The target is an HPt domain-containing protein from Colwelliaceae.

Target sequence: MHMELLDLEIAGQYKDVLGIEVFSETVDLYVEQSQLYIDKLKQAVAEQNYANWQESCHILKSASGNTGLKQVFNQVKELEYSKDDFAVLSVALEKLESLNKESIQAIKKWLTQG

Starting nanobody, numbered sequentially along the chain: EVQLVESGGGLVQAGGSLRLSCAASGSISFLSSMRWYRQAPGKQRELVASILGRGRIKYVDSVKGRFTISRDNAENTLYLQMNSLKPEDTAVYYCWDLRLDEDISEYWGQGTQVTVSS

Computed backbone of the complex, before any changes:
């Protein structure tokens, strides 16, 4: 189950290249960045603004992918250029927020197990 | 491309103050983690202070209450205000920036010398 949340080939590669301390800092930065961009996605829903939605999805997609959060990456990738109305996207955003919280817990646990 | 240039180092008597600056090319934002490190002769490089994302700050115990890290995003500059300087603070001070953008990117400055005379 947790293996499906994470791309450990990507996370492991970055951990090896950067070292565990720097990669752990990356995860901490991701926690702040993901909350910021989820809030911006909520704002895009409120404003009915597809351009801002797409921009925030693009950034979150890159951040989650580089951190090895496989399911978050895939979900944001599907949402970035969605043509669904914002009522549908709002529900998807709630699911994304929950998935992001679960994925952050998984990567932090993986880092403590070595 | 990001370049970090430190300035503000120099020779100062114990008890004095210095303000280090780290000018960054490109934007400094809450999408980055920035740190000051220092390396004294014959010692390993050590963390001095960090500012994470939207402003979570940490200091090594030996500088708490004497040093203040800050960031001015409008000027693209990281600062370290150093007060009550001690000879033990003598080191080359380095600016460090970790960004989570298109890639995970780590940048280092070239360093600025701080020498505290007794």
């Amino acid at each position: 189950m947790h293996m499906e949340l994470l791309d450990l080939e990507i996370a492991g590669q970055y951990k090896d290249v950067l070292g565990i301390e720097v990669f752990s800092e990356t995860v901490d930065l991701y926690v702040e960045q993901s909350q910021l961009y989820i809030d911006k996605l909520k704002q895009a829903v409120a404003e009915q603004n597809y351009a801002n939605w797409q921009e925030s999805c693009h950034i979150l997609k890159s951040a989650s992918g580089n951190t090895g959060l496989k399911q978050v990456f895939n979900q944001v990738k599907e949402l970035e250029y969605s043509k669904d109305d914002f009522a549908v996207l709002s529900v998807a955003l709630e699911k994304l927020e929950s998935l992001n919280k679960e994925s952050i817990q998984a990567i932090k646990k993986w880092l403590t197990q070595g | 491309e990001v370049q970090l240039v430190e300035s503000g180092g120099g020779l100062v008597q114990a008890g004095g103050s210095l303000r280090l600056s780290c000018a960054a090319s490109g934007s400094i934002s809450f999408l980055s983690s920035m740190r000051w490190y220092r390396q004294a002769p014959g010692k390993q490089r050590e963390l001095v202070a960090s500012i994470l994302g939207r402003g979570r700050i940490k200091y090594v115990d030996s500088v708490k209450g004497r040093f203040t890290i800050s960031r001015d995003n409008a000027e693209n500059t990281l600062y370290l205000q150093m007060n009550s300087l001690k000879p033990e603070d003598t080191a080359v001070y380095y600016c460090w920036d970790l960004r989570l953008d298109e890639d995970i990117s780590e940048y280092w400055g070239q360093g600025t010398q701080v020498t505290v005379s007794s």

All structures here are computed, and every change in binding reflects a model's estimate of that variant's interface rather than a measurement.

The binder's L100, in CDR3, packs against the target's T26, Y30 and A63, and its backbone hydrogen-bonds to Q33. What happens with L100N?

Prediction: The design underperforms the starting nanobody in silico, and the model cannot place it reliably on the target. Asparagine is close to leucine in size but polar, so it probably suits this partly nonpolar patch poorly.

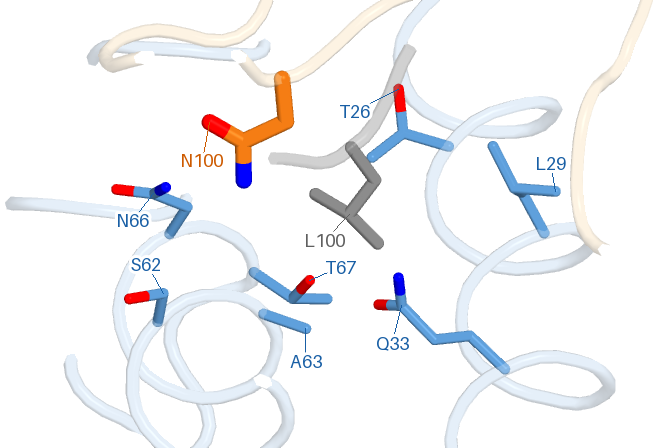
L100N laid onto the earlier pose near target T26, Q33 and A63, with the old side chain gray, the new one orange and target residues blue. Here and below, any dashes link polar atoms that lie close in one sampled model; only those that persist from model to model count as bonds in the text.

Further along CDR3, I104 rests against the target's Y14, L18, F23 and T26. How does I104D fare?

Prediction: Predicted binding is weaker, with no dependable pose. Burying a carboxylate among aromatic and aliphatic side chains means stripping away its water with little in return, which is the likely cost here.

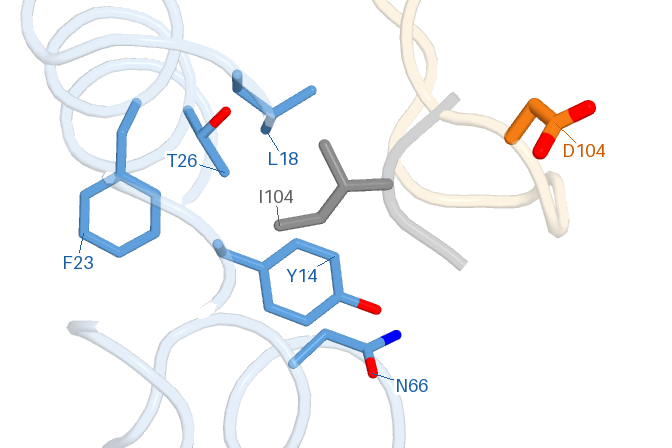
I104D laid onto the earlier pose beside target Y14, L18, F23 and T26.

In CDR1, the binder's S32 only grazes the target's L29. What does S32V do?

Prediction: The mutation is predicted to be harmful, and no convincing binding arrangement emerges. So light a contact does not explain the result, though serine may matter to the shape of the loop.

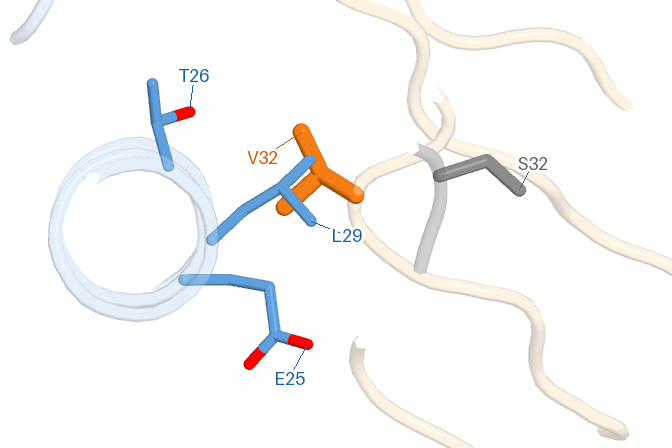
S32V laid onto the earlier pose near target E25, T26 and L29.

G53, in CDR2, lies just within reach of the target's L29 and E32. What follows from G53F?

Prediction: This design underperforms in silico, and its placement is uncertain. The ring may be too large for the space, or the loop may need a backbone conformation that glycine adopts more easily than other residues.

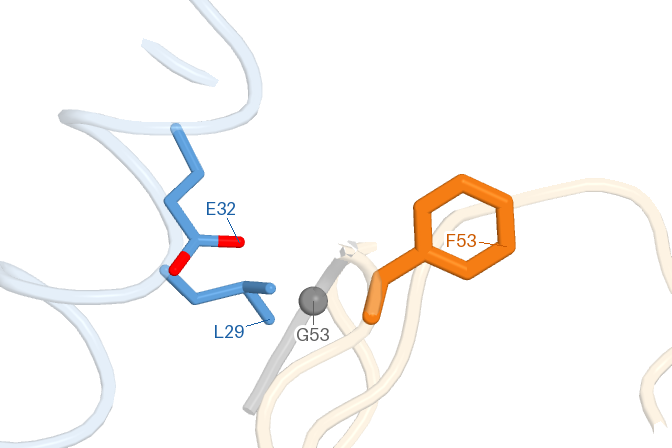
G53F with target L29 and E32.

The binder's L98, in CDR3, lies against the target's V22, E25 and T26. Does L98I, which moves the branch in the side chain, make a difference?

Prediction: The mutation is predicted to be harmless but brings no clear gain, so it is not kept. The pose shifts, and I98 packs against L18 and T26. The binder's L100 gains a backbone hydrogen bond to N66 but leaves T26, while D103 loses its hydrogen bond to Y14 and I104 its contact with F23. This surface seems to accept either aliphatic shape, with gains and losses roughly balancing.

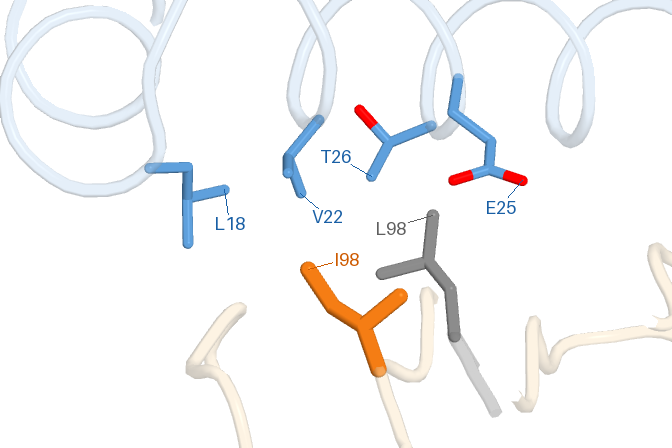
L98I among target L18, V22, E25 and T26.

F30, in the binder's CDR1, makes no consistent contact with the target. What should we expect of F30L?

Prediction: The design outperforms the starting nanobody in silico and becomes the current lead. L30 only brushes the target's Q33 and Y37, but its neighbor L31 now packs against L36. The benefit is probably indirect, with the smaller side chain letting CDR1 settle against the target helix.

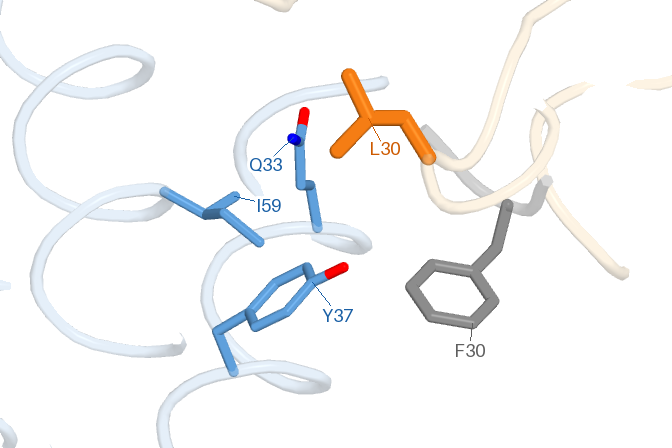
F30L near target Q33, Y37 and I59, with the old binder laid onto the new pose.

In the current lead, D101 of CDR3 hydrogen-bonds through its backbone to the target's S62 and N66. What happens when D101G removes the side chain?

Prediction: Predicted binding is stronger, and this design, carrying both F30L and D101G, is now the current lead. G101 keeps the backbone bond to N66 but not the one to S62, and the binder's E106 gains packing against V22. Glycine may let the loop seat itself better, and shedding a negative charge may also help against a target rich in acidic residues.

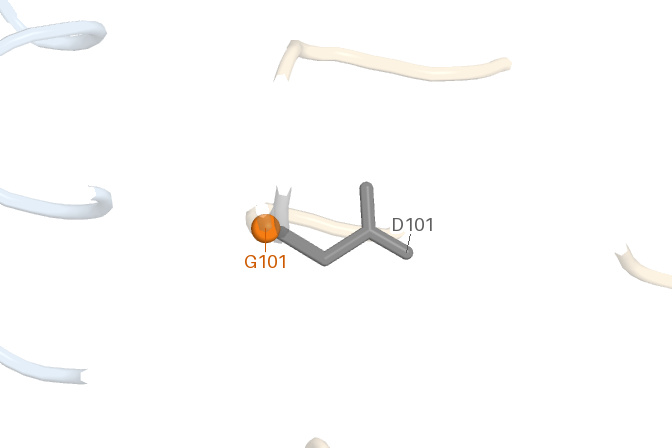
D101G, with no target residue close enough to be drawn.

The binder's L31 packs against the target's E32, Q33 and L36 and makes a backbone hydrogen bond to Q33. How does the larger side chain of L31F fare?

Prediction: It underperforms the current lead in silico by a wide margin. F31 touches the same residues, but the backbone bonds to Q33 from both position 31 and L100 are gone. The ring probably displaces the backbone enough to spoil the geometry around a target residue that CDR1 and CDR3 share.

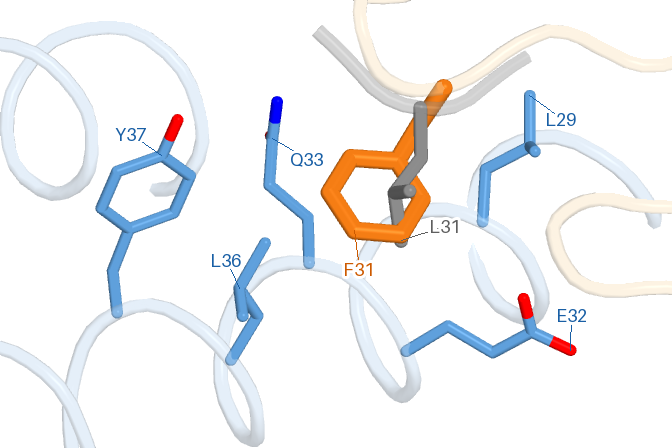
L31F beside target L29, E32, Q33, L36 and Y37.

E102, in CDR3, hydrogen-bonds to the target's H58 and, through its backbone, to N66. What is the effect of shortening it with E102D?

Prediction: Predicted binding is essentially unchanged, and the current lead keeps E102. D102 bonds to S62 instead of H58 and retains the backbone bond to N66, while the binder's W96 loses contact with V22. The shorter acid appears to trade one polar partner for another at little cost.

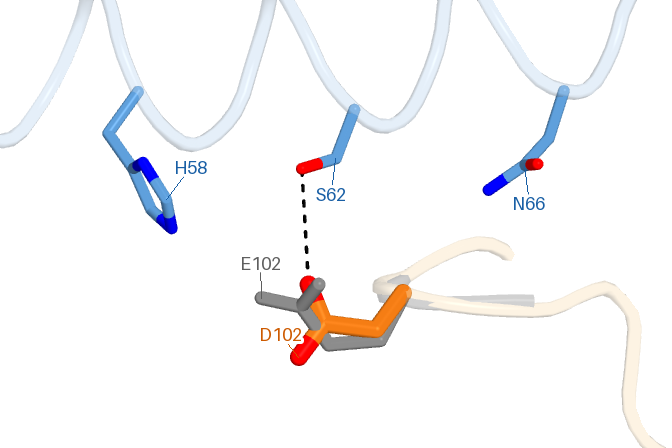
E102D with target H58, S62 and N66.

S33, in the binder's CDR1, sits against the target's E25 and hydrogen-bonds to it. What does S33L bring?

Prediction: Predicted binding is much weaker, and the model finds no trustworthy pose. Leucine has no hydroxyl to offer the glutamate and needs more room, so it likely both removes a polar partner and crowds a charged group.

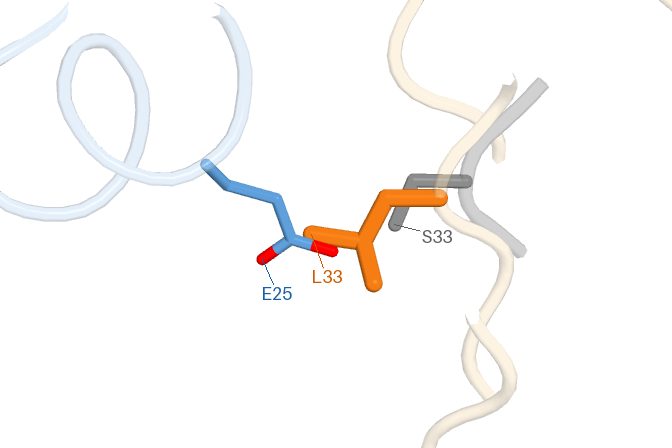
S33L laid onto the earlier pose beside target E25.

The binder's R54, in CDR2, reaches the target's E32 through a backbone hydrogen bond. Does R54A change anything?

Prediction: The mutation is predicted to be harmful. A54 keeps the backbone bond, but the nearby R56 loses its salt bridge to the target's D28. The arginine at 54 may help position the loop, or add to its attraction to this acidic stretch. A side chain can evidently matter without making a bond of its own.

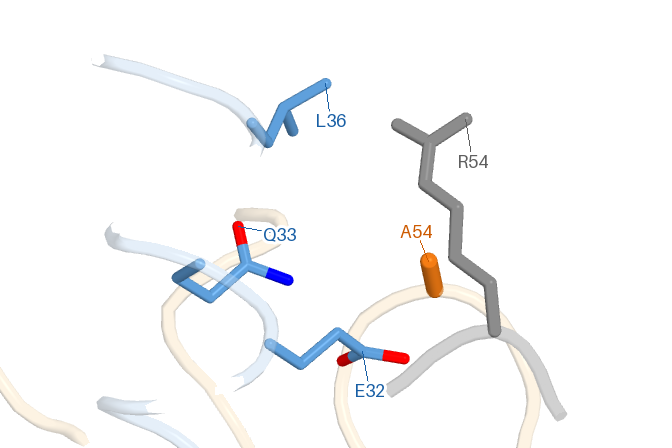
R54A near target E32, Q33 and L36.

Back in CDR3, G101 has a backbone hydrogen bond to the target's N66. What comes of G101E?

Prediction: The design underperforms the current lead in silico. The backbone bond switches to S62, and the binder's E106 no longer packs against V22. Both features recall the earlier aspartate. Glycine does better than either acid here, although these designs cannot tell us whether the reason is charge, size or flexibility.

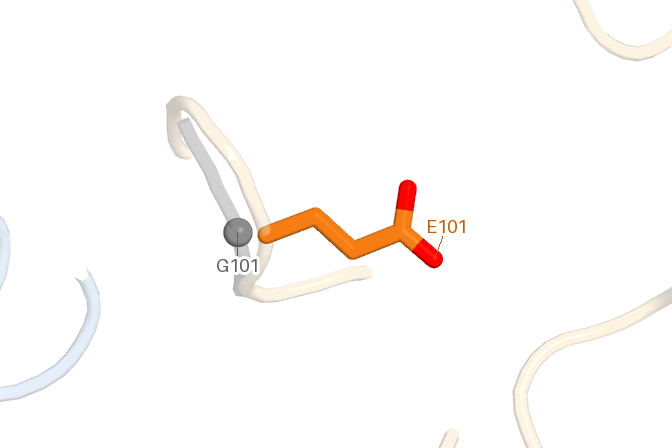
G101E, with no target residue near enough to be shown.

L100 still packs against the target's T26, Y30 and A63, with its backbone bonded to Q33. How about L100Q, which has a longer reach than asparagine?

Prediction: The mutation is predicted to be very harmful, leaving no reliable pose. Amides of two lengths have now done worse than leucine, which suggests that the site needs nonpolar packing and that extra reach cannot substitute for it.

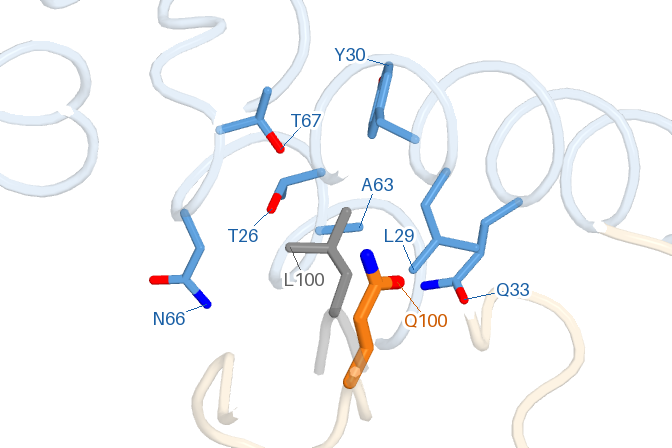
L100Q laid onto the earlier pose near target T26, Y30, Q33 and A63.

The binder's R35, at the end of CDR1, forms a salt bridge with the target's E25. What happens with R35Y?

Prediction: This design falls far short of the current lead in silico, and the model cannot settle on how it sits. Tyrosine can donate a hydrogen bond but has no positive charge, and its ring is rigid. Together with S33L, this points to E25 as a polar anchor that needs well-matched partners.

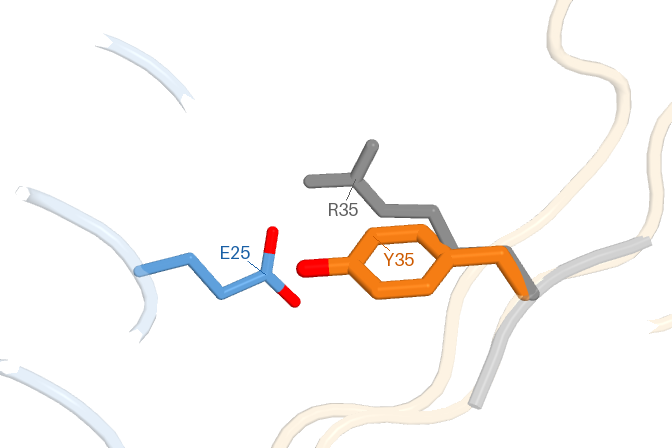
R35Y laid onto the earlier pose beside target E25.

S32 of the binder has only its glancing contact with the target's L29. What does the longer, still polar side chain of S32Q do?

Prediction: Predicted binding is far weaker. Q32 still only grazes L29, while the binder's L31 loses its packing against E32 and R56 its salt bridge to D28. Since the losses lie elsewhere, glutamine probably disturbs how CDR1 and the adjacent CDR2 are presented.

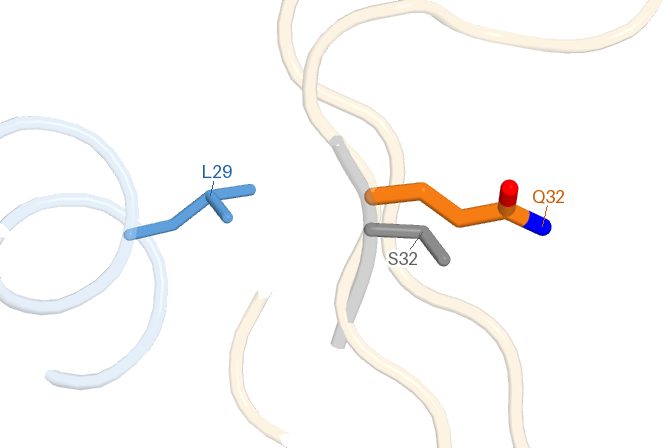
S32Q with target L29.

The binder's E102 bonds to the target's H58, and its backbone to N66. How does reversing its charge with E102R play out?

Prediction: The design underperforms in silico. R102 keeps the backbone bond to N66 but loses the H58 bond without a replacement, and the binder's E106 comes off V22. Glutamate and aspartate each found a side-chain partner here, so this spot seems to prefer a hydrogen-bond acceptor, despite the target's overall acidity.

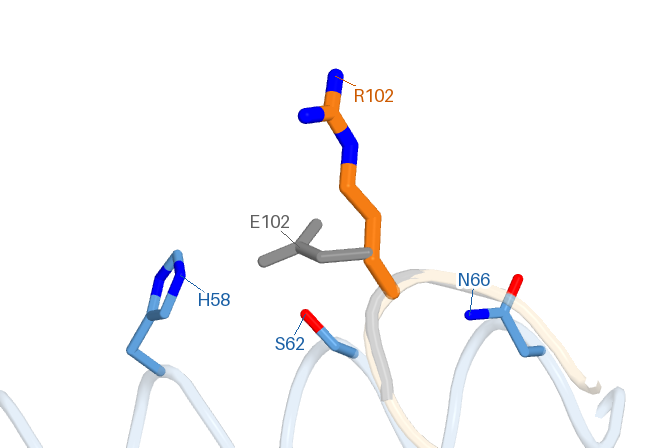
E102R near target H58, S62 and N66.

R56, in CDR2, pairs with the target's D28 in a salt bridge. What is the consequence of R56I?

Prediction: The mutation is predicted to be harmful. I56 makes no lasting contact with the target, and the binder's W96 loses its packing against V22. The missing salt bridge is the likelier cause, since the same W96 contact disappeared in E102D with no clear penalty.

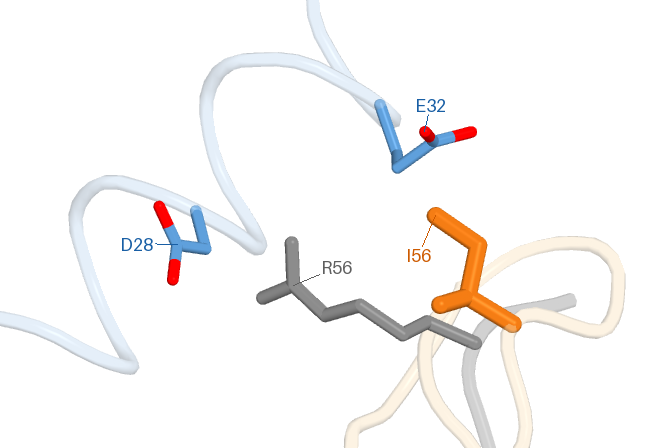
R56I near target D28 and E32.

The binder's L52, also in CDR2, packs against the target's D28 and L29. How does L52Y compare?

Prediction: Predicted binding is much weaker, with no credible pose. Leucine offers a compact nonpolar surface to L29, and the longer, flatter tyrosine probably cannot fit the same space without pushing the loop away from the helix.

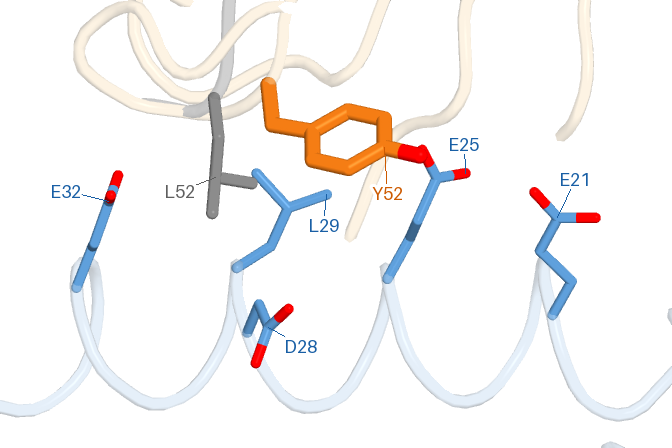
L52Y laid out with target E21, E25, D28, L29 and E32.

The binder's S32 just skims the target's L29. What if S32G takes its side chain away?

Prediction: The design underperforms the current lead heavily in silico. G32 still skims L29, and in CDR3, L100 gains packing against L29 and G101 a backbone bond to S62. However, L31 loses its packing against Q33 and R54 its backbone bond to E32. Branched, longer and smaller replacements have all done worse than serine, whose small hydroxyl-bearing side chain may hold CDR1 in shape.

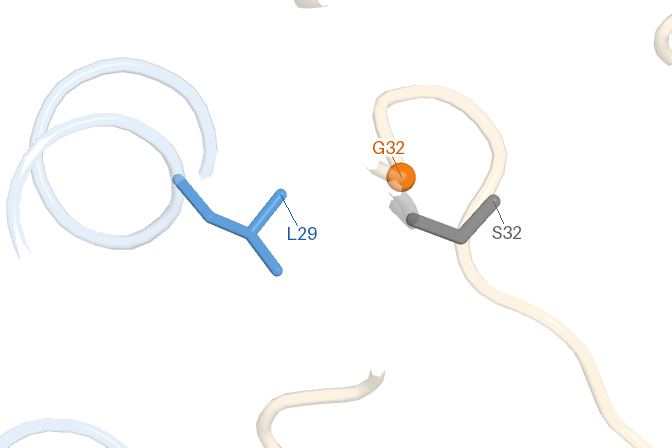
S32G with target L29.

The best design overall is the current lead, which carries F30L and D101G. It greatly outperforms the starting nanobody in silico, though its modelled interface is only moderately confident.

Final sequence: EVQLVESGGGLVQAGGSLRLSCAASGSISLLSSMRWYRQAPGKQRELVASILGRGRIKYVDSVKGRFTISRDNAENTLYLQMNSLKPEDTAVYYCWDLRLGEDISEYWGQGTQVTVSS

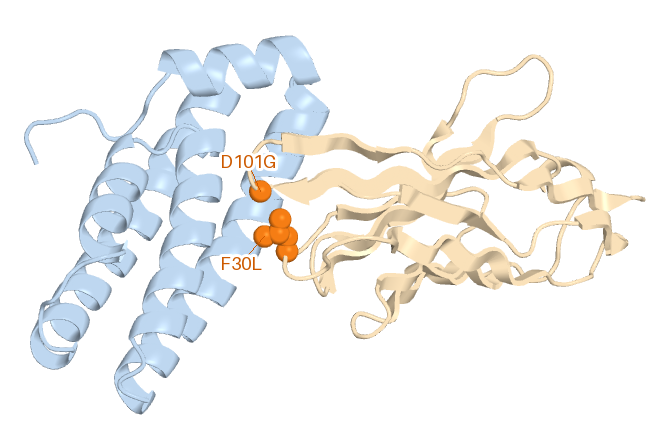
The final complex, with the target pale blue, the binder pale orange and the side chains that differ from the start as orange spheres.

So what does this target want from a binder? The predictions favor aliphatic side chains on its helical surface: L100 against the target's T26, Y30 and A63, I104 against Y14, L18 and F23, and leucine or isoleucine at 98 against T26. They also favor the binder's L31 against the target's E32, Q33 and L36, and L52 against D28 and L29. Amides at 100, an acid at 104 and aromatic rings at 31 or 52 are best avoided.

Around that packing, the predictions favor matched polar partners. The target's E25 takes the small hydroxyl of S33 and the positive charge of R35, while its D28 takes R56, with R54 worth keeping nearby. Near the target's H58 and S62, either acid at binder position 102 is preferred to arginine.

The predictions also favor particular residues where side chains hardly meet the target: serine at 32, glycine rather than an acid at 101, and glycine at 53 and leucine at 30 rather than phenylalanine. These probably shape the loops that carry the main contacts, including the backbone hydrogen bonds to the target's E32, Q33 and N66. A light contact is therefore no reason to treat a position as free to change.